A tryptophan, flanked by valine, leucine and methionine, marks a greasy patch on this target, a DUF4440 domain-containing protein from Rhodobacterales. Loops carrying aspartates lie nearby. The binder is a nanobody that starts with its CDR3 loop on the patch, and CDR1 and CDR2 against the surrounding loops.

Target: MDRLLTEVLAEETQVWEALVKGDTEAYQTALAEEFEGVYPDGVFGRETQLAVLEDGPTIDDYALASARVRPIGADHAMLIYHARYRRAGQVAWEAMRVTSLWRRRRGGWVNVFSQDTPEGAPVP

Starting nanobody: QVQLQESGGGLVQAGGSLKLSCTASGLTSSIEKMGWFRQIARKKREFVASIRLSDGRTNYLDSVKGRFIISRDDAKNTLYLQMNSLKPEDTAVYYCAAKEYSRHPFGRGLYNYWGQGTQVTVSS

Co-folded model of the target and the binder:
């Protein structure tokens, strides 16, 4: 596993841990001011996304796999991976493909963009 | 279609108690949480309390913790808010709301279904 992939995947994993723990401070630290997320239910900026943990943890368990990273210019990295996860209070597992864009900062990375492609989504 | 109807509002003296009810119809497995919101005159609607339908996990606005108790009667499809030690600042229109699961674990989701509201007035 190359060094860039190791670094960026570790940052992404801390986001998943924040969802598991309901750690609003960790989640806030991970998102850039310019963050945008593209999800099946809309496009959300940082403020809206930070509220995802207002009712506590959202994930009981997860597994990330098949991660790869693409450097984008000098200071960004695009992470692509497969996630399996179980929502808090649910027994069923779900899966999606995730694309995340991270920007270098002092002491780490900050998430500037994320997009989810759910598996098994209804076809119109 | 999910339909929500509040009742139980009224006038009460400071230090008193009041129990709000919300009768729900049309709830489906896509509904994650039910909650209470309130709107003080001319202000943004604010979160008061929620209960997750799958496991009963509750969350409360800090200023009502220890005074308000959200609960649910599954057999009657009724949500309750027991409000104790009421203060004049609790005066508001109280709304029952229901939230669908977000389509992904990073999404906030939205409270999509709302009742018409019930007035609570706390006199000093």
């Amino acid at each position: 596993m190359d060094r860039l992939l190791t670094e960026v995947l570790a940052e992404e994993t801390q986001v998943w841990e924040a969802l598991v723990k309901g750690d609003t401070e960790a989640y806030q630290t991970a998102l850039a001011e310019e963050f945008e997320g593209v999800y099946p239910d809309g496009v959300f900026g940082r403020e809206t996304q930070l509220a995802v943990l207002e009712d506590g943890p959202t994930i009981d368990d997860y597994a990330l796999a098949s991660a790869r990273v693409r450097p984008i210019g000098a200071d960004h990295a695009m992470l692509i991976y497969h996630a399996r996860y179980r929502r808090a209070g649910q027994v069923a597992w779900e899966a999606m493909r995730v694309t995340s864009l991270w920007r270098r900062r002092r002491g780490g990375w900050v998430n500037v963009f994320s997009q989810d492609t759910p598996e098994g989504a209804p076809v119109p | 279609q999910v339909q929500l109807q509040e009742s139980g509002g009224g006038l009460v003296q400071a230090g008193g108690s009041l129990k709000l009810s919300c009768t729900a119809s049309g709830l489906t497995s896509s509904i994650e949480k039910m909650g209470w919101f309130r709107q003080i005159a001319r202000k943004k609607r604010e979160f008061v309390a929620s209960i997750r339908l799958s496991d009963g996990r509750t969350n409360y606005l800090d200023s009502v913790k220890g005074r308000f108790i959200i609960s649910r009667d599954d057999a009657k499809n009724t949500l309750y808010l027991q409000m104790n030690s009421l203060k004049p600042e609790d005066t508001a229109v109280y709304y029952c709301a229901a939230k669908e699961y977000s389509r992904h674990p990073f999404g906030r989701g939205l409270y999509n279904y709302w009742g018409q509201g019930t007035q609570v007035t706390v006199s000093s």

Every structure and outcome here is a computer prediction, and none has been measured. Each mutant is built on the working design, the best so far, and compared with it. Mutations always refer to the nanobody, whose residues are numbered sequentially rather than by an antibody scheme.

## Leucine at 108

What does R108L do in CDR3?

Result: The prediction is essentially level, so the arginine stays. It lies against target V52, whereas leucine meets target F44 and A51, apparently trading one nonpolar contact surface for another.

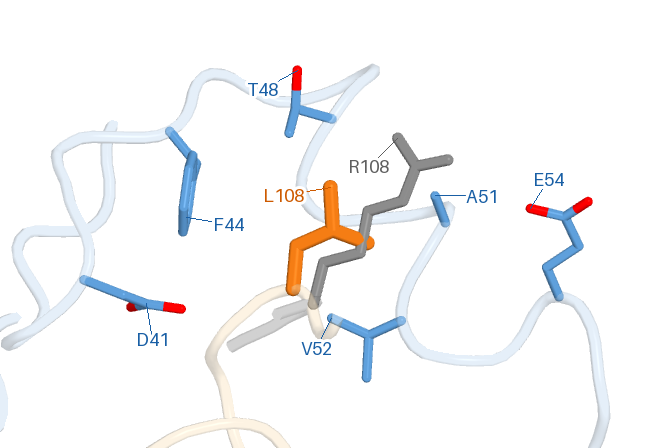
R108L near target F44, A51 and V52, with the old side chain gray, the new one orange and target residues blue. These views use one predicted model apiece and draw its polar contacts as dashes; the text follows the consensus of the predictions, so the two can differ.

## Along CDR3

How does S102P+F106M+Y111H fare?

Result: The mutant comes out behind in the prediction and is dropped. Nanobody F106 had filled the patch around target W16, the backbone of S102 had hydrogen-bonded to target R87, and Y111 had grazed target D55. Proline's missing backbone NH could matter, but the mutant's placement is uncertain and no mutation can be singled out.

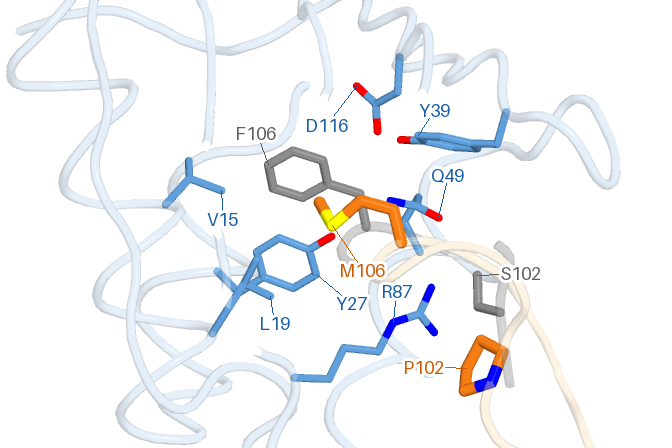
F106M and S102P with target L19, Y39 and R87.

## Threonine at 50

Does S50T in CDR2 make a difference?

Result: Predicted binding holds steady, and serine is retained. Both side chains hydrogen-bond to target D55, so the extra methyl seems to add little.

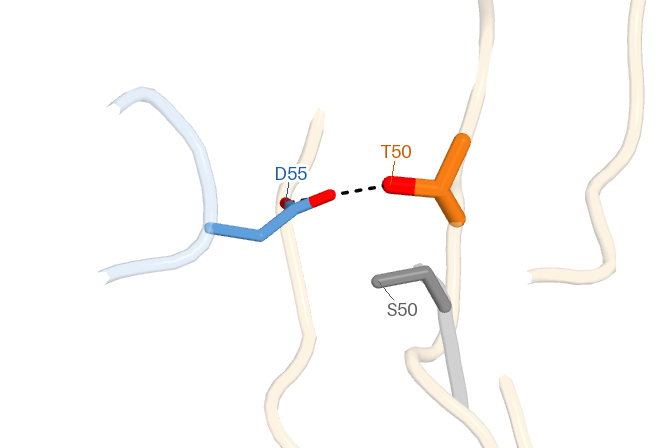
S50T beside target D55.

## Arginine at 33

What about K33R in CDR1?

Result: The model rates the two about equally, and lysine remains. It forms a salt bridge with target D55. Arginine preserves the positive charge, though its own contacts cannot be read reliably.

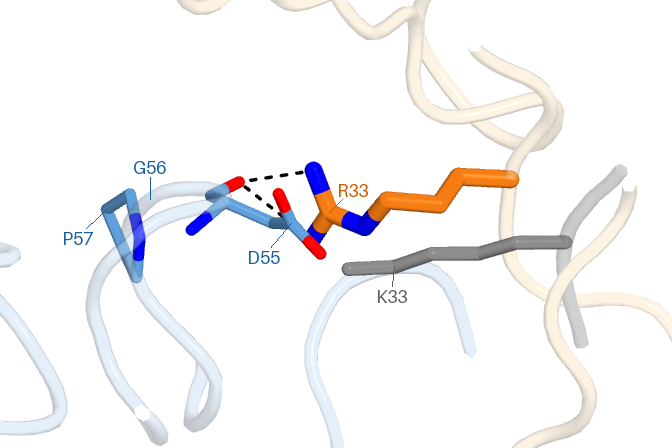
K33R with target D55, G56 and P57.

## Isoleucine at 106

How does the complex respond to F106I?

Result: Its predicted stability scarcely moves, and F106 stays. The ring contacts target V15, W16, L19, Y39, M96 and D116, while isoleucine retains only L19. New contacts may compensate: nanobody S102 hydrogen-bonds to target D41, and nanobody L110 reaches target T48.

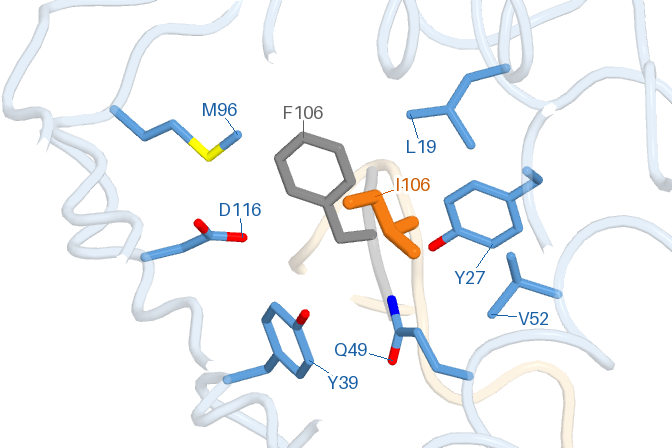
F106I among target L19, Y39, M96 and D116.

## Valine at 54

Does S54V change things in CDR2?

Result: It is a draw in the prediction, so the working design stands. Serine only brushes target G89 and Q90, perhaps leaving little to lose. Where valine would sit is unclear.

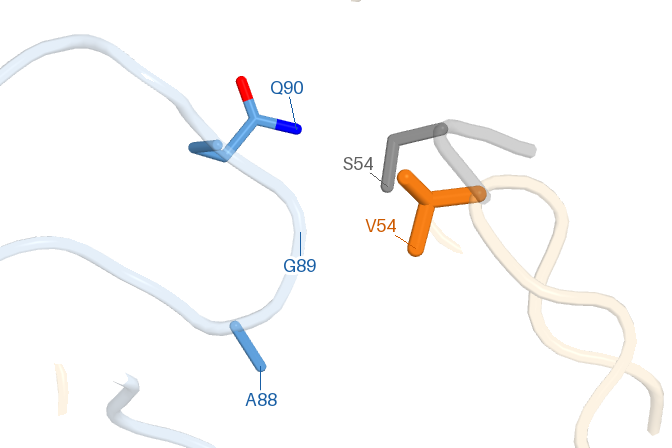
S54V near target A88, G89 and Q90.

## Alanine at 107

What follows from G107A in CDR3?

Result: This mutation is predicted to stabilize the complex and joins the working design. Glycine hardly reaches target Q49 and V52, but alanine nestles against target Y39 and D41. Hydrogen bonds also appear from nanobody K33 to the backbone of target D55, and from nanobody S102 to target R87. The methyl plausibly fills a gap while restricting a flexible loop.

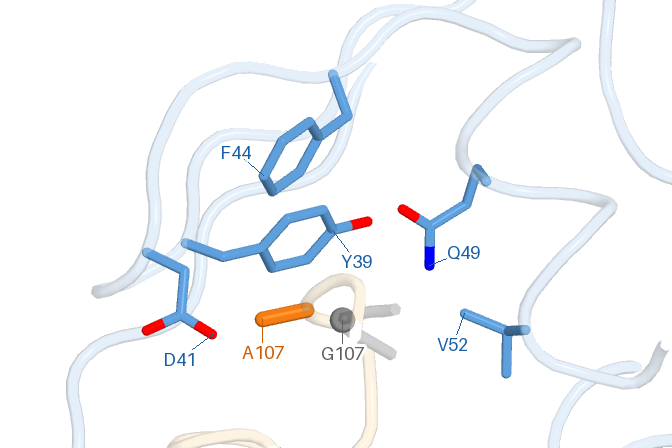
G107A with target Y39, D41 and F44.

## Tryptophan at 103

How does R103W play out in CDR3?

Result: The mutant is less likely to bind, by the model, and is set aside. Arginine rests on target D41 and hydrogen-bonds through its backbone to D41 and R87. Tryptophan may crowd this version of the loop, but there is no dependable structure to check.

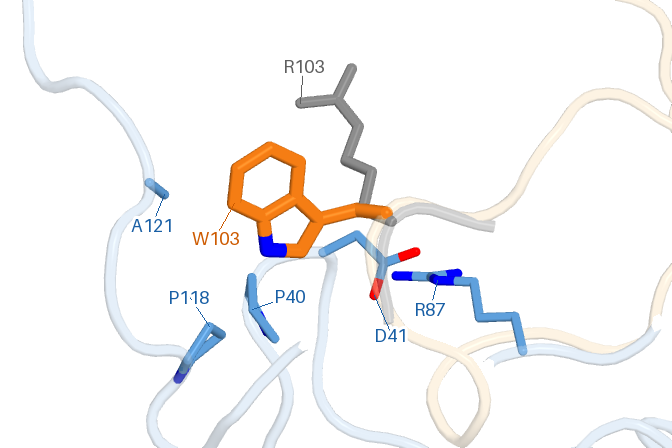
R103W near target P40, D41 and R87.

## Histidine at 57

What is the effect of R57H in CDR2?

Result: The swap is predicted to destabilize the complex, so R57 stays. It forms a salt bridge with target D60, which a shorter, mostly neutral histidine would probably lose. The mutant's geometry is unresolved.

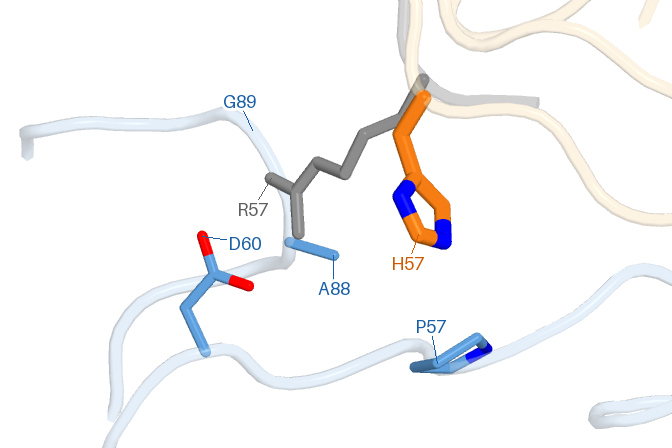
R57H with target P57 and D60.

## Positions 103, 108 and 111

Where does R103F+R108E+Y111A land?

Result: It falls far behind in the prediction and is discarded. In the working design, R103 sits on target D41, R108 spreads across target F44, T48, Q49, A51 and V52, and Y111 hydrogen-bonds to target D55. Replacing arginines and adding glutamate may suit this acidic surface poorly. With no trustworthy pose, the blame cannot be divided.

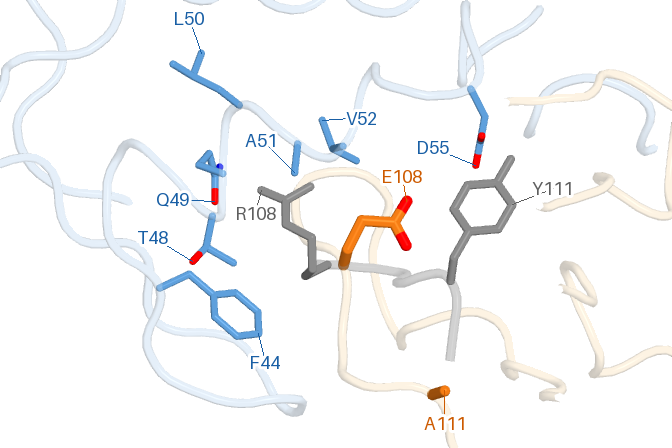
R108E and Y111A with target F44, V52 and D55.

## Across CDR2 and CDR3

What happens with S54G+S102D+R108K?

Result: By the model, binding becomes less likely, and the mutant is rejected. Nanobody S54 had hydrogen-bonded to the backbone of target G89, S102 to target R87, and R108 had covered the surface around target F44. Lost hydroxyls or a new negative charge near target D41 could be responsible, but the model cannot place this mutant with confidence.

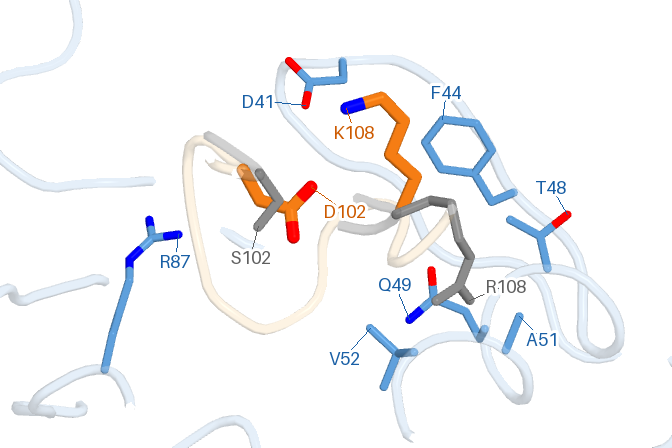
R108K and S102D with target D41, F44 and R87.

## Threonine at 103

How does R103T compare?

Result: Neither version pulls ahead in the prediction, so arginine stays. Threonine keeps the backbone hydrogen bond to target R87 but gives up target D41. Nanobody A107 also loses target Y39, and R108 loses target V52. These losses leave the tie unexplained, though a positive charge at 103 looks dispensable.

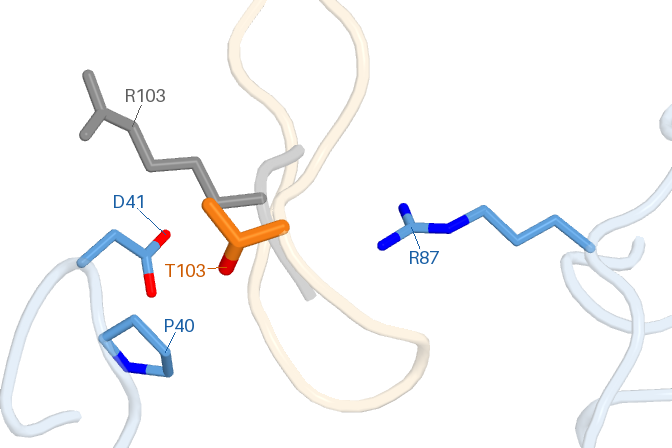
R103T beside target P40, D41 and R87.

## Serine at 104

What comes of H104S in CDR3?

Result: Serine comes out ahead in the prediction and is carried forward. Histidine leans on target P40 and M96 and hydrogen-bonds to target D116. Serine keeps that bond, touches target Y39 and adds a backbone bond to target D41.

The smaller residue may let the loop settle, since nanobody P105 now reaches target R87 and F106 reaches target V98. The gain comes despite losses: nanobody F47 leaves target D55, R108 leaves target V52, and R57 loses its salt bridge to target D60.

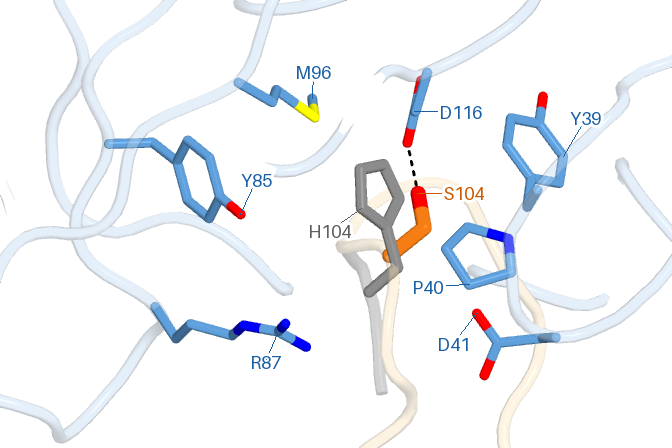
H104S among target Y39, D41 and D116.

## Positions 55, 103 and 104

How does the nanobody take D55E+R103Y+S104H?

Result: The combination is predicted to destabilize the complex severely and goes no further. Nanobody D55, in CDR2, had only skimmed target G89, while R103 lay on target P40 and D41 and S104 bonded to target D116. Restoring histidine undoes a predicted gain, and a neighboring tyrosine might add crowding. The pose is too uncertain to confirm this.

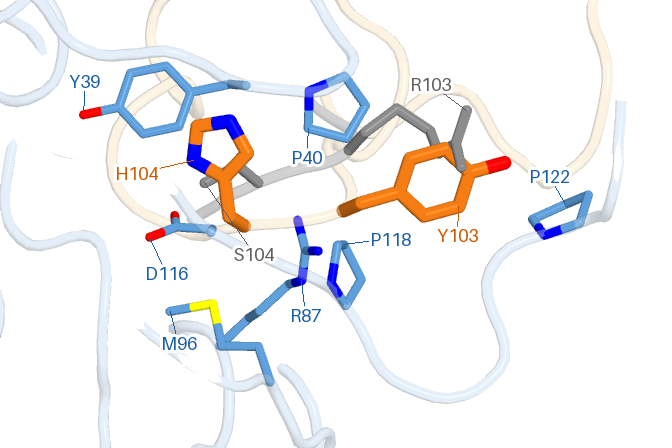
S104H and R103Y with target Y39, P40 and D116.

## Tryptophan at 103, beside serine

What does R103W do with serine at 104?

Result: This time the model sees no real difference, and R103 remains. Tryptophan keeps target P40 and the backbone bond to R87, leaves D41, and extends to target P118, A121 and P122. Prolines make good partners for an aromatic ring.

Elsewhere, gains such as a salt bridge from nanobody K99 to target E54 accompany losses such as the bond from nanobody S104 to target D41. Only H104S separates this mutant from the earlier R103W, suggesting that a smaller neighbor makes the ring tolerable.

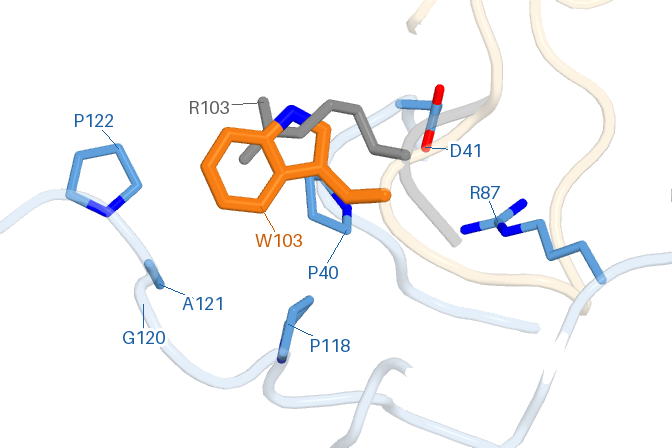
R103W with target P40, P118, A121 and P122.

## The far side of CDR3

And R108L+L110K+N112A?

Result: This mutant is more likely to bind, by the model, and becomes the working design. Leucine gives up arginine's salt bridge to target E54, keeps target F44, T48 and A51, and adds V52. Nanobody K33 now pairs with E54, and nanobody S54 bonds to the backbone of target A88, while the backbone bonds from R103 to target R87 and S104 to target D41 disappear.

Positions 110 and 112 make no consistent target contact before or after. Even so, leucine cannot take sole credit, because R108L alone made no difference in the starting design.

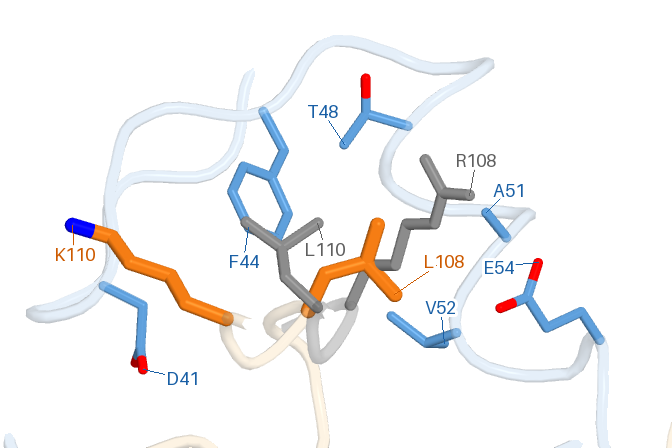
R108L and L110K, with target F44, T48, A51, V52 and E54.

## What the target wants

The best design overall carries H104S+G107A+R108L+L110K+N112A. It comes out far ahead of the start in the prediction, with moderate confidence in the modelled interface.

Final nanobody: QVQLQESGGGLVQAGGSLKLSCTASGLTSSIEKMGWFRQIARKKREFVASIRLSDGRTNYLDSVKGRFIISRDDAKNTLYLQMNSLKPEDTAVYYCAAKEYSRSPFALGKYAYWGQGTQVTVSS

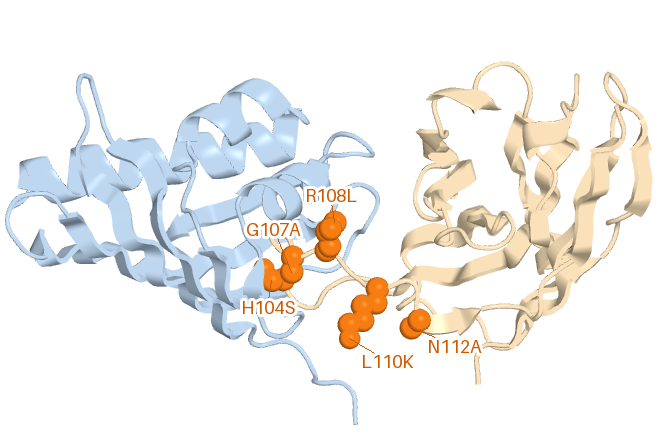
The final complex, target pale blue and nanobody pale orange, with side chains that differ from the start as orange spheres.

The predictions favor a CDR3 that mixes nonpolar packing with small residues. Nanobody P105 sits against target I59, Y85 and M96, and F106 covers the W16 patch, although isoleucine did about as well in the starting design. The clearest preferences are serine over histidine at 104, bonding to target D116, and alanine over glycine at 107, against target Y39 and D41. Leucine at 108 fits the surface around target F44 and V52, with a benefit seen only alongside L110K+N112A.

Around this core, the predictions favor polar partners: a positive residue at 33 for target E54 and D55, and hydrogen bonds from nanobody N59 to target D55, Y101 to target Q90, and S102 to target R87. Position 103 tolerates threonine, and tryptophan too when 104 is small.

The model argues against histidine at 57 and an aromatic ring at 103 beside histidine at 104. Proline or aspartate at 102, glutamate at 108 and replacing Y111 also warrant caution, though each appears only in combinations that fell behind in the prediction.